Design review: a minibinder against PTS fructose transporter subunit IIA

The binder covers a surface of the bacterial PTS fructose transporter subunit IIA where a helix and neighbouring loops form a hydrophobic patch, bordered by histidines, an arginine and a tyrosine. All structures and outcomes here are computed, with each effect inferred by comparing predicted interfaces rather than measured.

Target sequence: MSVLLNTELTNVNAEAADRDQVLTAMAHQLDESGVTNAGFLEALLKREENYPTGLPISGGVAIPHTDPQYVTRDALAVTTLRTPVLFGQMGGSEEDEVSVSVVILMALSNADDHLSMLQNIVKSIQDGDLMKTIRNAAEPEEIVSLVRAMIPSDTEAA

Starting binder, 63 residues: NMTFEEAFNQIGKATFDRFVQHLKSRPVDLDEIVALTNIFLRKNGVSADVLDDFLKLIERKLQ

Modelled complex:
């Protein structure tokens, strides 16, 4: 699996007023990189509203994503937030919110590879030391390197 | 290396049943099931190596 992950899709110590502002900015970066179809942002926001991805682990992480039909090439966008932003909690009630400091937006074009990538990301974000290092990174290149280690190098068998 | 049976015994039936009940208590999609099960296993000291075995069992119980 070849996943686009670079400094142009990475934001360090970003400021945002709310969840939708974070997601809109990150979706814009993906669109500028040519990896999304029309309707990606609308679908992303709607899915996050209906199936929130905030996780109260490792200092607060969200893993937003939407249907593969809106993605033409696999990509990961990463934002670390200077001030945490509230996301709904995955699997929680409407009242359950998470103060999120790291957002990993997954743009995945293949339904079969989708679940494998999700598993890898979820496994990695449970590493508190790794996520602390990501939150404290001053340079986008450092974040790119750390996140690239979360995904297996391309087509190696499991 | 822990087998599925050893992992299930370590977690305990009551703990596993409570987790399944939690998943049943609200609409969840496949992505949420995968993510929440992964976190559940780690919380209980179980390697992600048996994740697929647990996902198969959970999907059957959610039907």
């Amino acid at each position: 699996m070849s996943v686009l992950l670079n400094t142009e899709l990475t934001n360090v110590n970003a400021e945002a007023a709310d969840r939708d502002q974070v997601l809109t900015a990150m979706a814009h970066q993906l669109d500028e990189s040519g990896v999304t179809n029309a309707g990606f942002l609308e679908a992303l926001l709607k899915r996050e509203e209906n199936y929130p991805t905030g996780l109260p682990i490792s200092g607060g992480v969200a893993i937003p994503h939407t249907d593969p039909q809106y993605v033409t090439r696999d990509a990961l966008a990463v934002t670390t937030l200077r001030t945490p932003v509230l996301f709904g909690q995955m699997g929680g009630s409407e009242e359950d919110e998470v103060s999120v400091s790291v957002v990993i937006l997954m743009a995945l074009s293949n339904a079969d590879d989708h679940l494998s990538m999700l598993q890898n990301i979820v496994k990695s974000i449970q590493d508190g030391d790794l996520m602390k290092t990501i939150r404290n990174a001053a340079e986008p290149e450092e974040i790119v390197s750390l996140v690239r280690a979360m995904i297996p190098s391309d087509t190696e068998a499991a | 290396n822990m087998t599925f049976e050893e992992a299930f015994n370590q977690i305990g039936k009551a703990t596993f049943d409570r987790f399944v009940q939690h998943l049943k208590s609200r609409p969840v999609d496949l992505d949420e099931i995968v993510a929440l099960t992964n976190i559940f296993l780690r919380k209980n000291g179980v390697s992600a190596d048996v994740l697929d075995d647990f996902l198969k069992l959970i999907e059957r119980k959610l039907q």

The binder's third helix makes most of the starting contacts. Its L30, V34, A35, L36 and I39 cover the patch, with D29, D31 and E32 toward one end and N38 and R42 toward the other. Edited residues always belong to the binder, and the residues they contact belong to the target.

Step 1. D31->S replaces an aspartate that forms a salt bridge with target R47, hydrogen-bonds to H65 and H114, and lies against L118. The edit is predicted to compromise binding, so the start remains the running best. Serine hydrogen-bonds to R47 and H65 but loses H114 and L118. Its shorter reach and lack of charge probably both matter in this design.

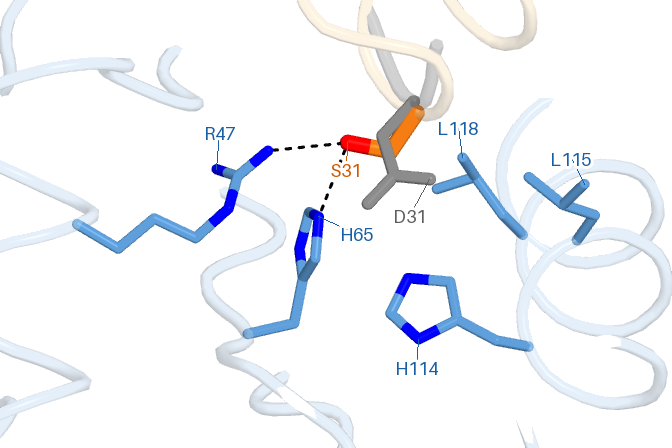
D31->S near target R47, H65 and H114, with the old side chain gray, the new one orange and target residues blue. Here and below, any dashes link polar atoms that lie close in one sampled model; the text counts only contacts that most of the models share.

Step 2. E32->S + L36->F + R42->E + D52->E changes two residues resting on target M90, with E32 also meeting Y51. Binder R42 hydrogen-bonds to the backbone of Q126, and D52 grazes Q119. With these edits, the modelled binder holds the target far less tightly, and they are dropped. No reliable bound arrangement emerges, so contacts cannot assign the blame.

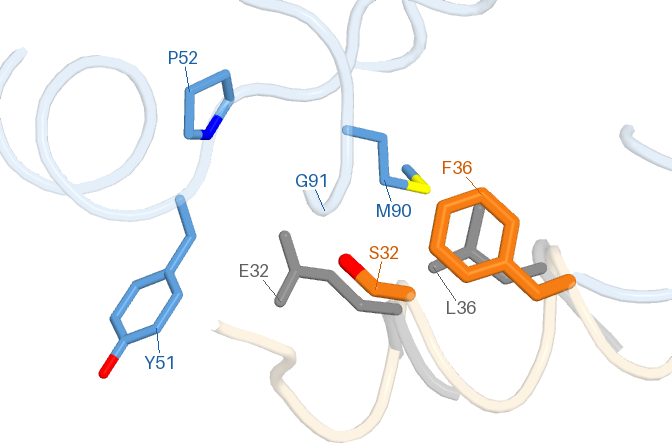
E32->S and L36->F near target Y51 and M90.

Step 3. A35->Y + R42->Q + D52->T alters the alanine against target M90 and V122, along with the residues contacting Q126 and Q119. For predicted binding, the set is highly detrimental and is not kept. The binder's placement is uncertain. Tyrosine may be too bulky at position 35, though its effect is not isolated.

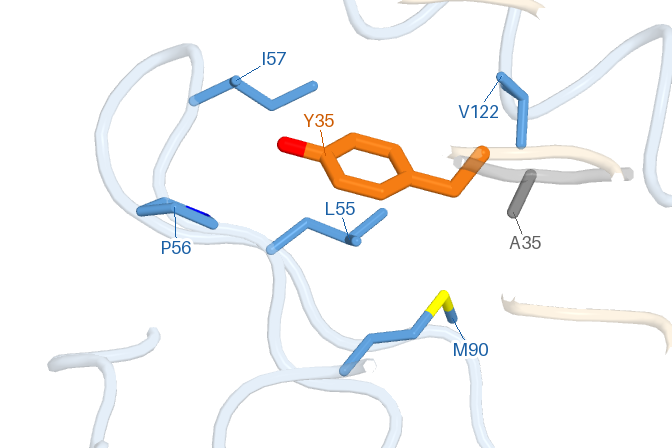
A35->Y among target L55, I57, M90 and V122.

Step 4. R26->Q + D31->N + A48->D replaces a loop arginine hydrogen-bonded to the backbone of target G91 and G92, the aspartate paired with R47, and a loop alanine with no stable contact. In the prediction, binding is severely compromised, and the set is dropped. Binder Q26 loses the backbone bonds, N31 loses R47 and H114, and D48 gains a salt bridge to K123. The new pair apparently cannot offset the losses.

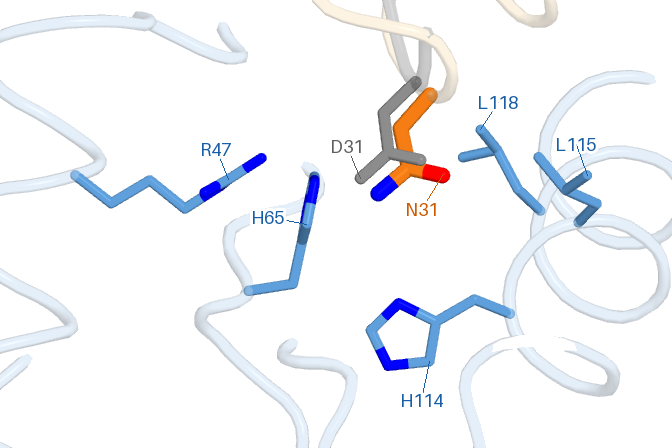
D31->N near target R47, H65 and H114.

Step 5. P27->K changes a proline in the loop before the third helix, which only brushes target Y51. With this edit, the binder is predicted to bind more tightly and becomes the running best. Lysine lies against N50 and Y51, and binder E32 gains a salt bridge to R47. The longer side chain probably covers this edge better, and removing proline may let the loop adjust.

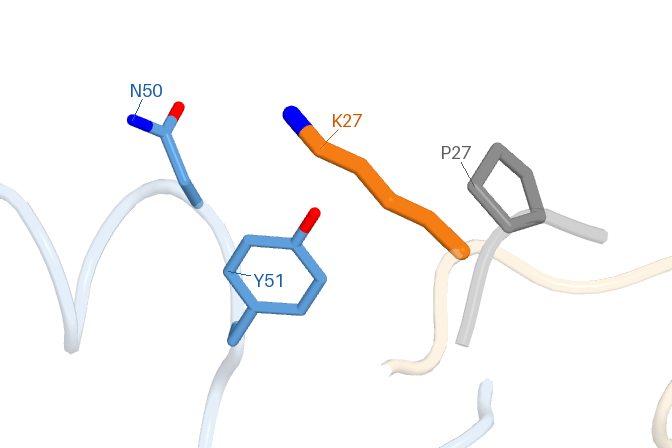
P27->K beside target N50 and Y51.

Step 6. D31->M + V34->H + A35->V edits the helix face, where D31 bonds to target H65 and H114, V34 meets L118 and Q119, and A35 meets M90. The computed effect on binding is strongly detrimental, and the running best stands. Methionine loses the hydrogen bonds and H34 makes only glancing contact. V35 reaches more of the patch, but contacts from binder L30, E32 and I39 disappear, suggesting that added bulk shifts the helix.

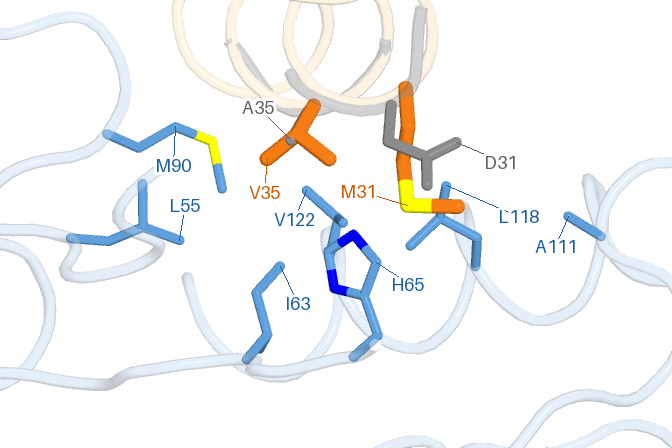
D31->M and A35->V among target I63, H65, M90, L118 and V122.

Step 7. A35->L + L36->Y + I39->T enlarges two residues on target M90 and shrinks the isoleucine against L55, V122 and Q126. The set is predicted to compromise binding badly and is discarded. There is no dependable placement to inspect. Crowding near M90 and lost hydrophobic cover near L55 are both plausible causes.

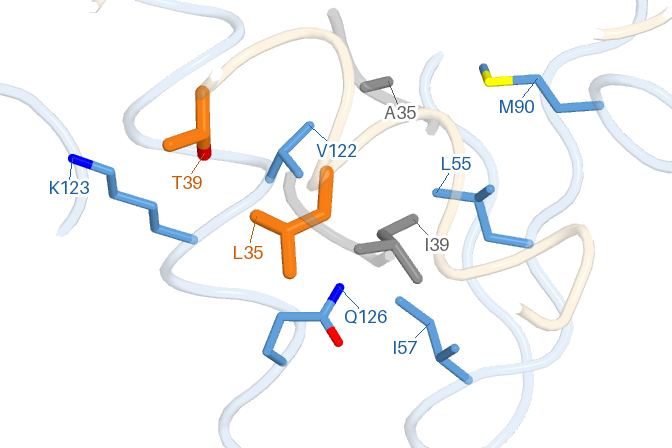
A35->L and I39->T near target L55, M90, V122 and Q126.

Step 8. D31->S is tried with K27 present, again replacing the aspartate that contacts target H65, H114 and L118. With it, the binder is expected to bind less tightly, so D31 stays. Serine bonds to R47 and H65, while binder K27 loses N50 and E32 loses its salt bridge. As in step 1, serine seems to engage this site less fully.

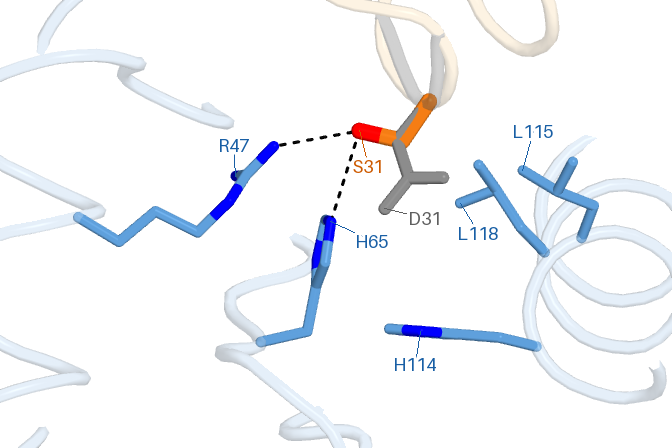
D31->S among target R47, H65, H114 and L118.

Step 9. L30->I + A35->F + N38->T + I39->Q runs along the helix. Binder L30 touches target L115, A35 touches M90, and N38 and I39 both meet V122 and Q126. For modelled binding, the combination is very detrimental and is dropped. F35 reaches L55 and I57, Q39 gives up hydrophobic contacts for a hydrogen bond to Q126, and binder R26 and K27 lose packing. The ring may lever the binder away at that loop.

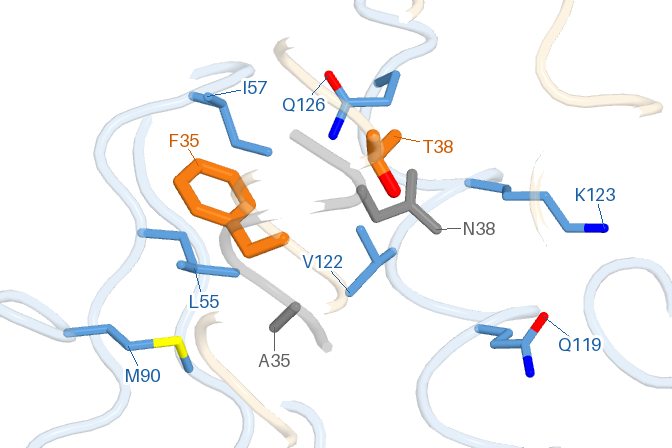
N38->T and A35->F near target L55, I57, V122 and Q126.

Step 10. A48->S adds a hydroxyl to a loop residue with no persistent target contact. The edit appears neutral in the prediction and is not carried forward. Serine only skims target K123, probably too lightly to matter, and binder D31 loses its packing against H65.

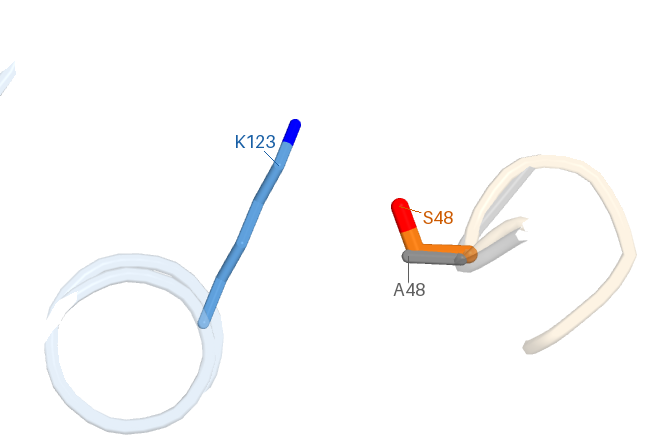
A48->S beside target K123.

Step 11. E32->K reverses the charge of a residue that pairs with target R47 and rests against Y51 and M90. With lysine there, the binder is predicted to bind far less tightly, and the edit is dropped. K32 keeps the packing, adds T53 and bonds to the Y51 backbone, but the salt bridge goes and binder D31 loses packing against H114. Repulsion from R47 is a likely cause.

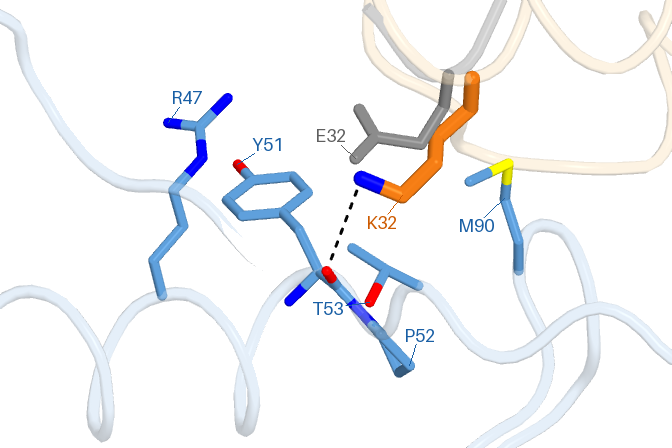
E32->K among target R47, Y51, T53 and M90.

Step 12. D31->S + N38->L + R42->H + D52->E replaces the aspartate at the target's histidines, both residues hydrogen-bonded to Q126, and a fourth-helix residue grazing Q119. For predicted binding, the set is beneficial and becomes the running best. Binder L38 spans Q119, V122 and K123, H42 stays against Q126, and A48 now meets K123. S31 bonds to R47 and H65, E52 has no stable partner, and E32 loses its salt bridge. Since serine alone is unfavorable, the gain presumably depends on the other edits, perhaps on leucine's hydrophobic cover of the target helix.

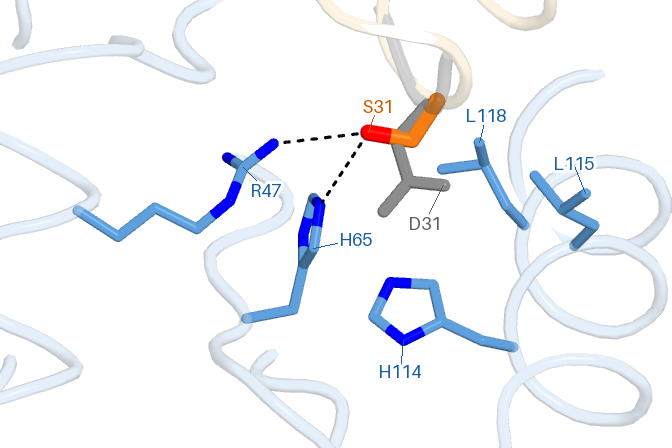
D31->S beside target R47, H65 and H114.

Step 13. L30->K + E32->A + L51->V changes the leucine on target L115, the glutamate on Y51 and M90, and the fourth-helix leucine on Q119. The edits are predicted to boost binding and join the running best. K30 keeps L115, A32 keeps M90, and V51 nearly leaves Q119. Binder K27 gains a hydrogen bond to the N50 backbone, E52 gains one to Q119, and A35 reaches V122. A smaller residue at 32 may let the helix settle closer, but no edit is isolated.

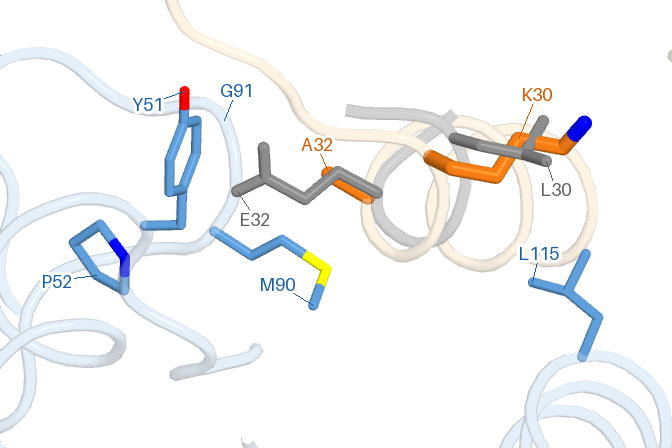
E32->A and L30->K near target Y51, M90 and L115.

Step 14. R26->H replaces an arginine that now just lies against target G91. With histidine, the modelled binder holds about as tightly, so R26 stays. H26 covers G91 and G92 and hydrogen-bonds to S93, while binder H22 bonds to the G91 backbone. The contacts do not explain why these additions bring no gain.

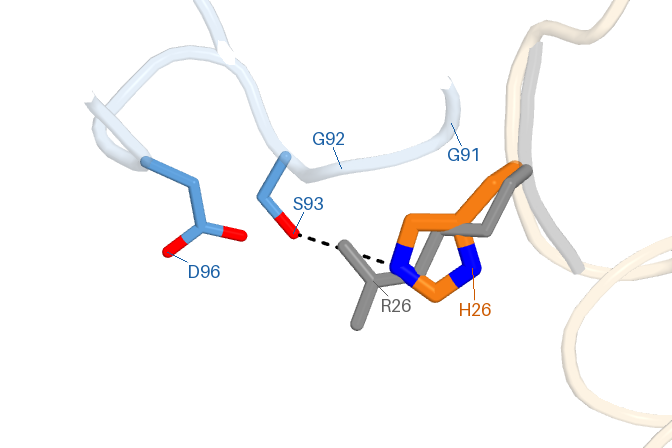
R26->H beside target G91, G92 and S93.

Step 15. L36->H + L38->D + I39->Q makes three hydrophobic residues polar. Binder L36 brushes target L55, M90 and G91, L38 covers Q119, V122 and K123, and I39 meets L55 and I57. The computed effect on binding is severely detrimental, and the set is dropped. The variant cannot be placed reliably, plausibly because burying polar groups against the patch costs them their hydration.

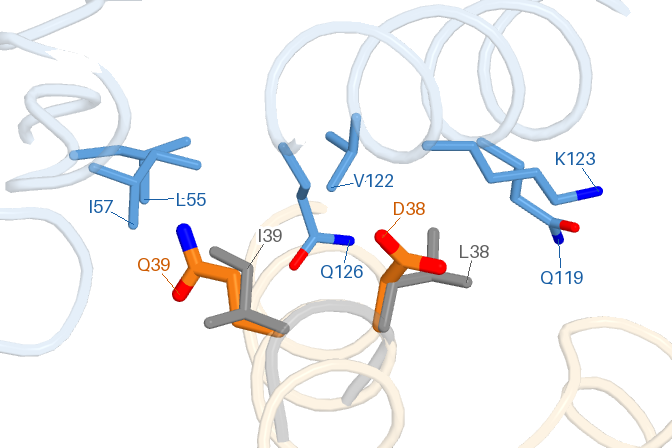
L38->D and I39->Q, overlaid on the earlier design's pose, near target L55, I57, V122 and K123.

Step 16. S31->D + A48->S + V50->F + K56->D restores aspartate where serine now bonds to target H65 and H114. Binder A48 touches K123, while V50 and K56 have no lasting target contact. The set appears neutral for predicted binding and is not kept. D31 adds a salt bridge to R47 and packing against the histidines and L118, S48 keeps K123, and the other two stay off the interface. Either aspartate matters less in this design or the other edits mask it.

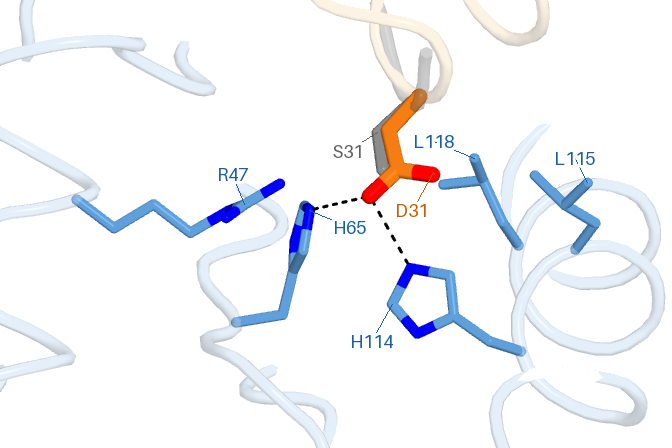
S31->D among target R47, H65, H114 and L118.

Step 17. V34->H replaces the valine against target L118 and Q119. With this edit, the binder is expected to bind about as tightly, and V34 stays. Histidine meets L115 and hydrogen-bonds to Q119, apparently a fair exchange for L118. This hints that the other edits drive the loss in step 6, although the surrounding sequence differs.

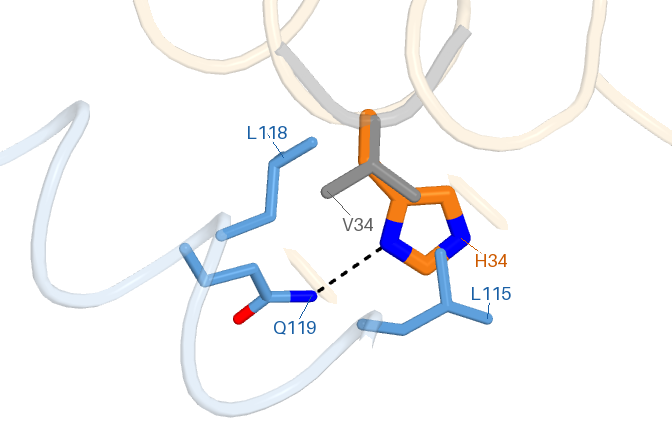
V34->H beside target L115, L118 and Q119.

The overall best is the design from step 13, predicted to bind far better than the start. It carries P27->K + L30->K + D31->S + E32->A + N38->L + R42->H + L51->V + D52->E.

Final binder: NMTFEEAFNQIGKATFDRFVQHLKSRKVDKSAIVALTLIFLHKNGVSADVVEDFLKLIERKLQ

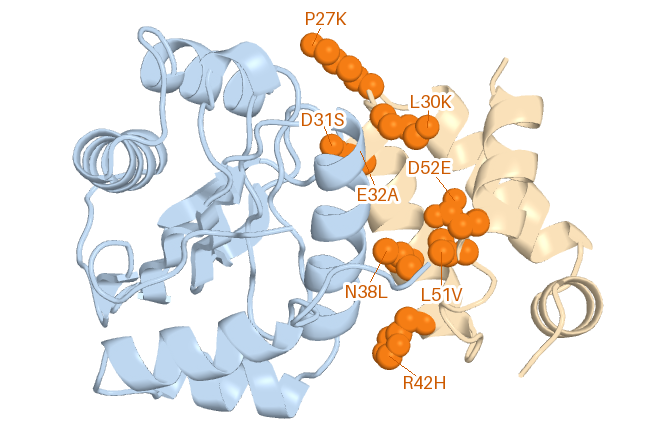
The final complex, with the target pale blue, the binder pale orange and side chains that differ from the start as orange spheres.

The predictions favor a helix lying close against the target's hydrophobic patch, with alanine at binder position 35 facing M90 and V122, leucine at 38 over V122, and isoleucine at 39 against L55 and I57. Every set that enlarges 35, replaces L36 or makes 39 polar fares much worse, so these are changes to avoid, though none is tested alone.

At the polar end, they favor lysine at binder position 27 against target N50 and Y51, the only gain traced to a single edit. Binder D29 pairs with R47 but is never varied. Position 31 suits a small hydrogen-bonding side chain for H65 and H114: aspartate beats serine in direct comparisons, yet serine serves in the best design. Position 32 accepts glutamate or alanine, while lysine there, near target R47, is strongly disfavored. Binder positions 26 and 34 tolerate histidine and 48 tolerates serine, without predicted gain.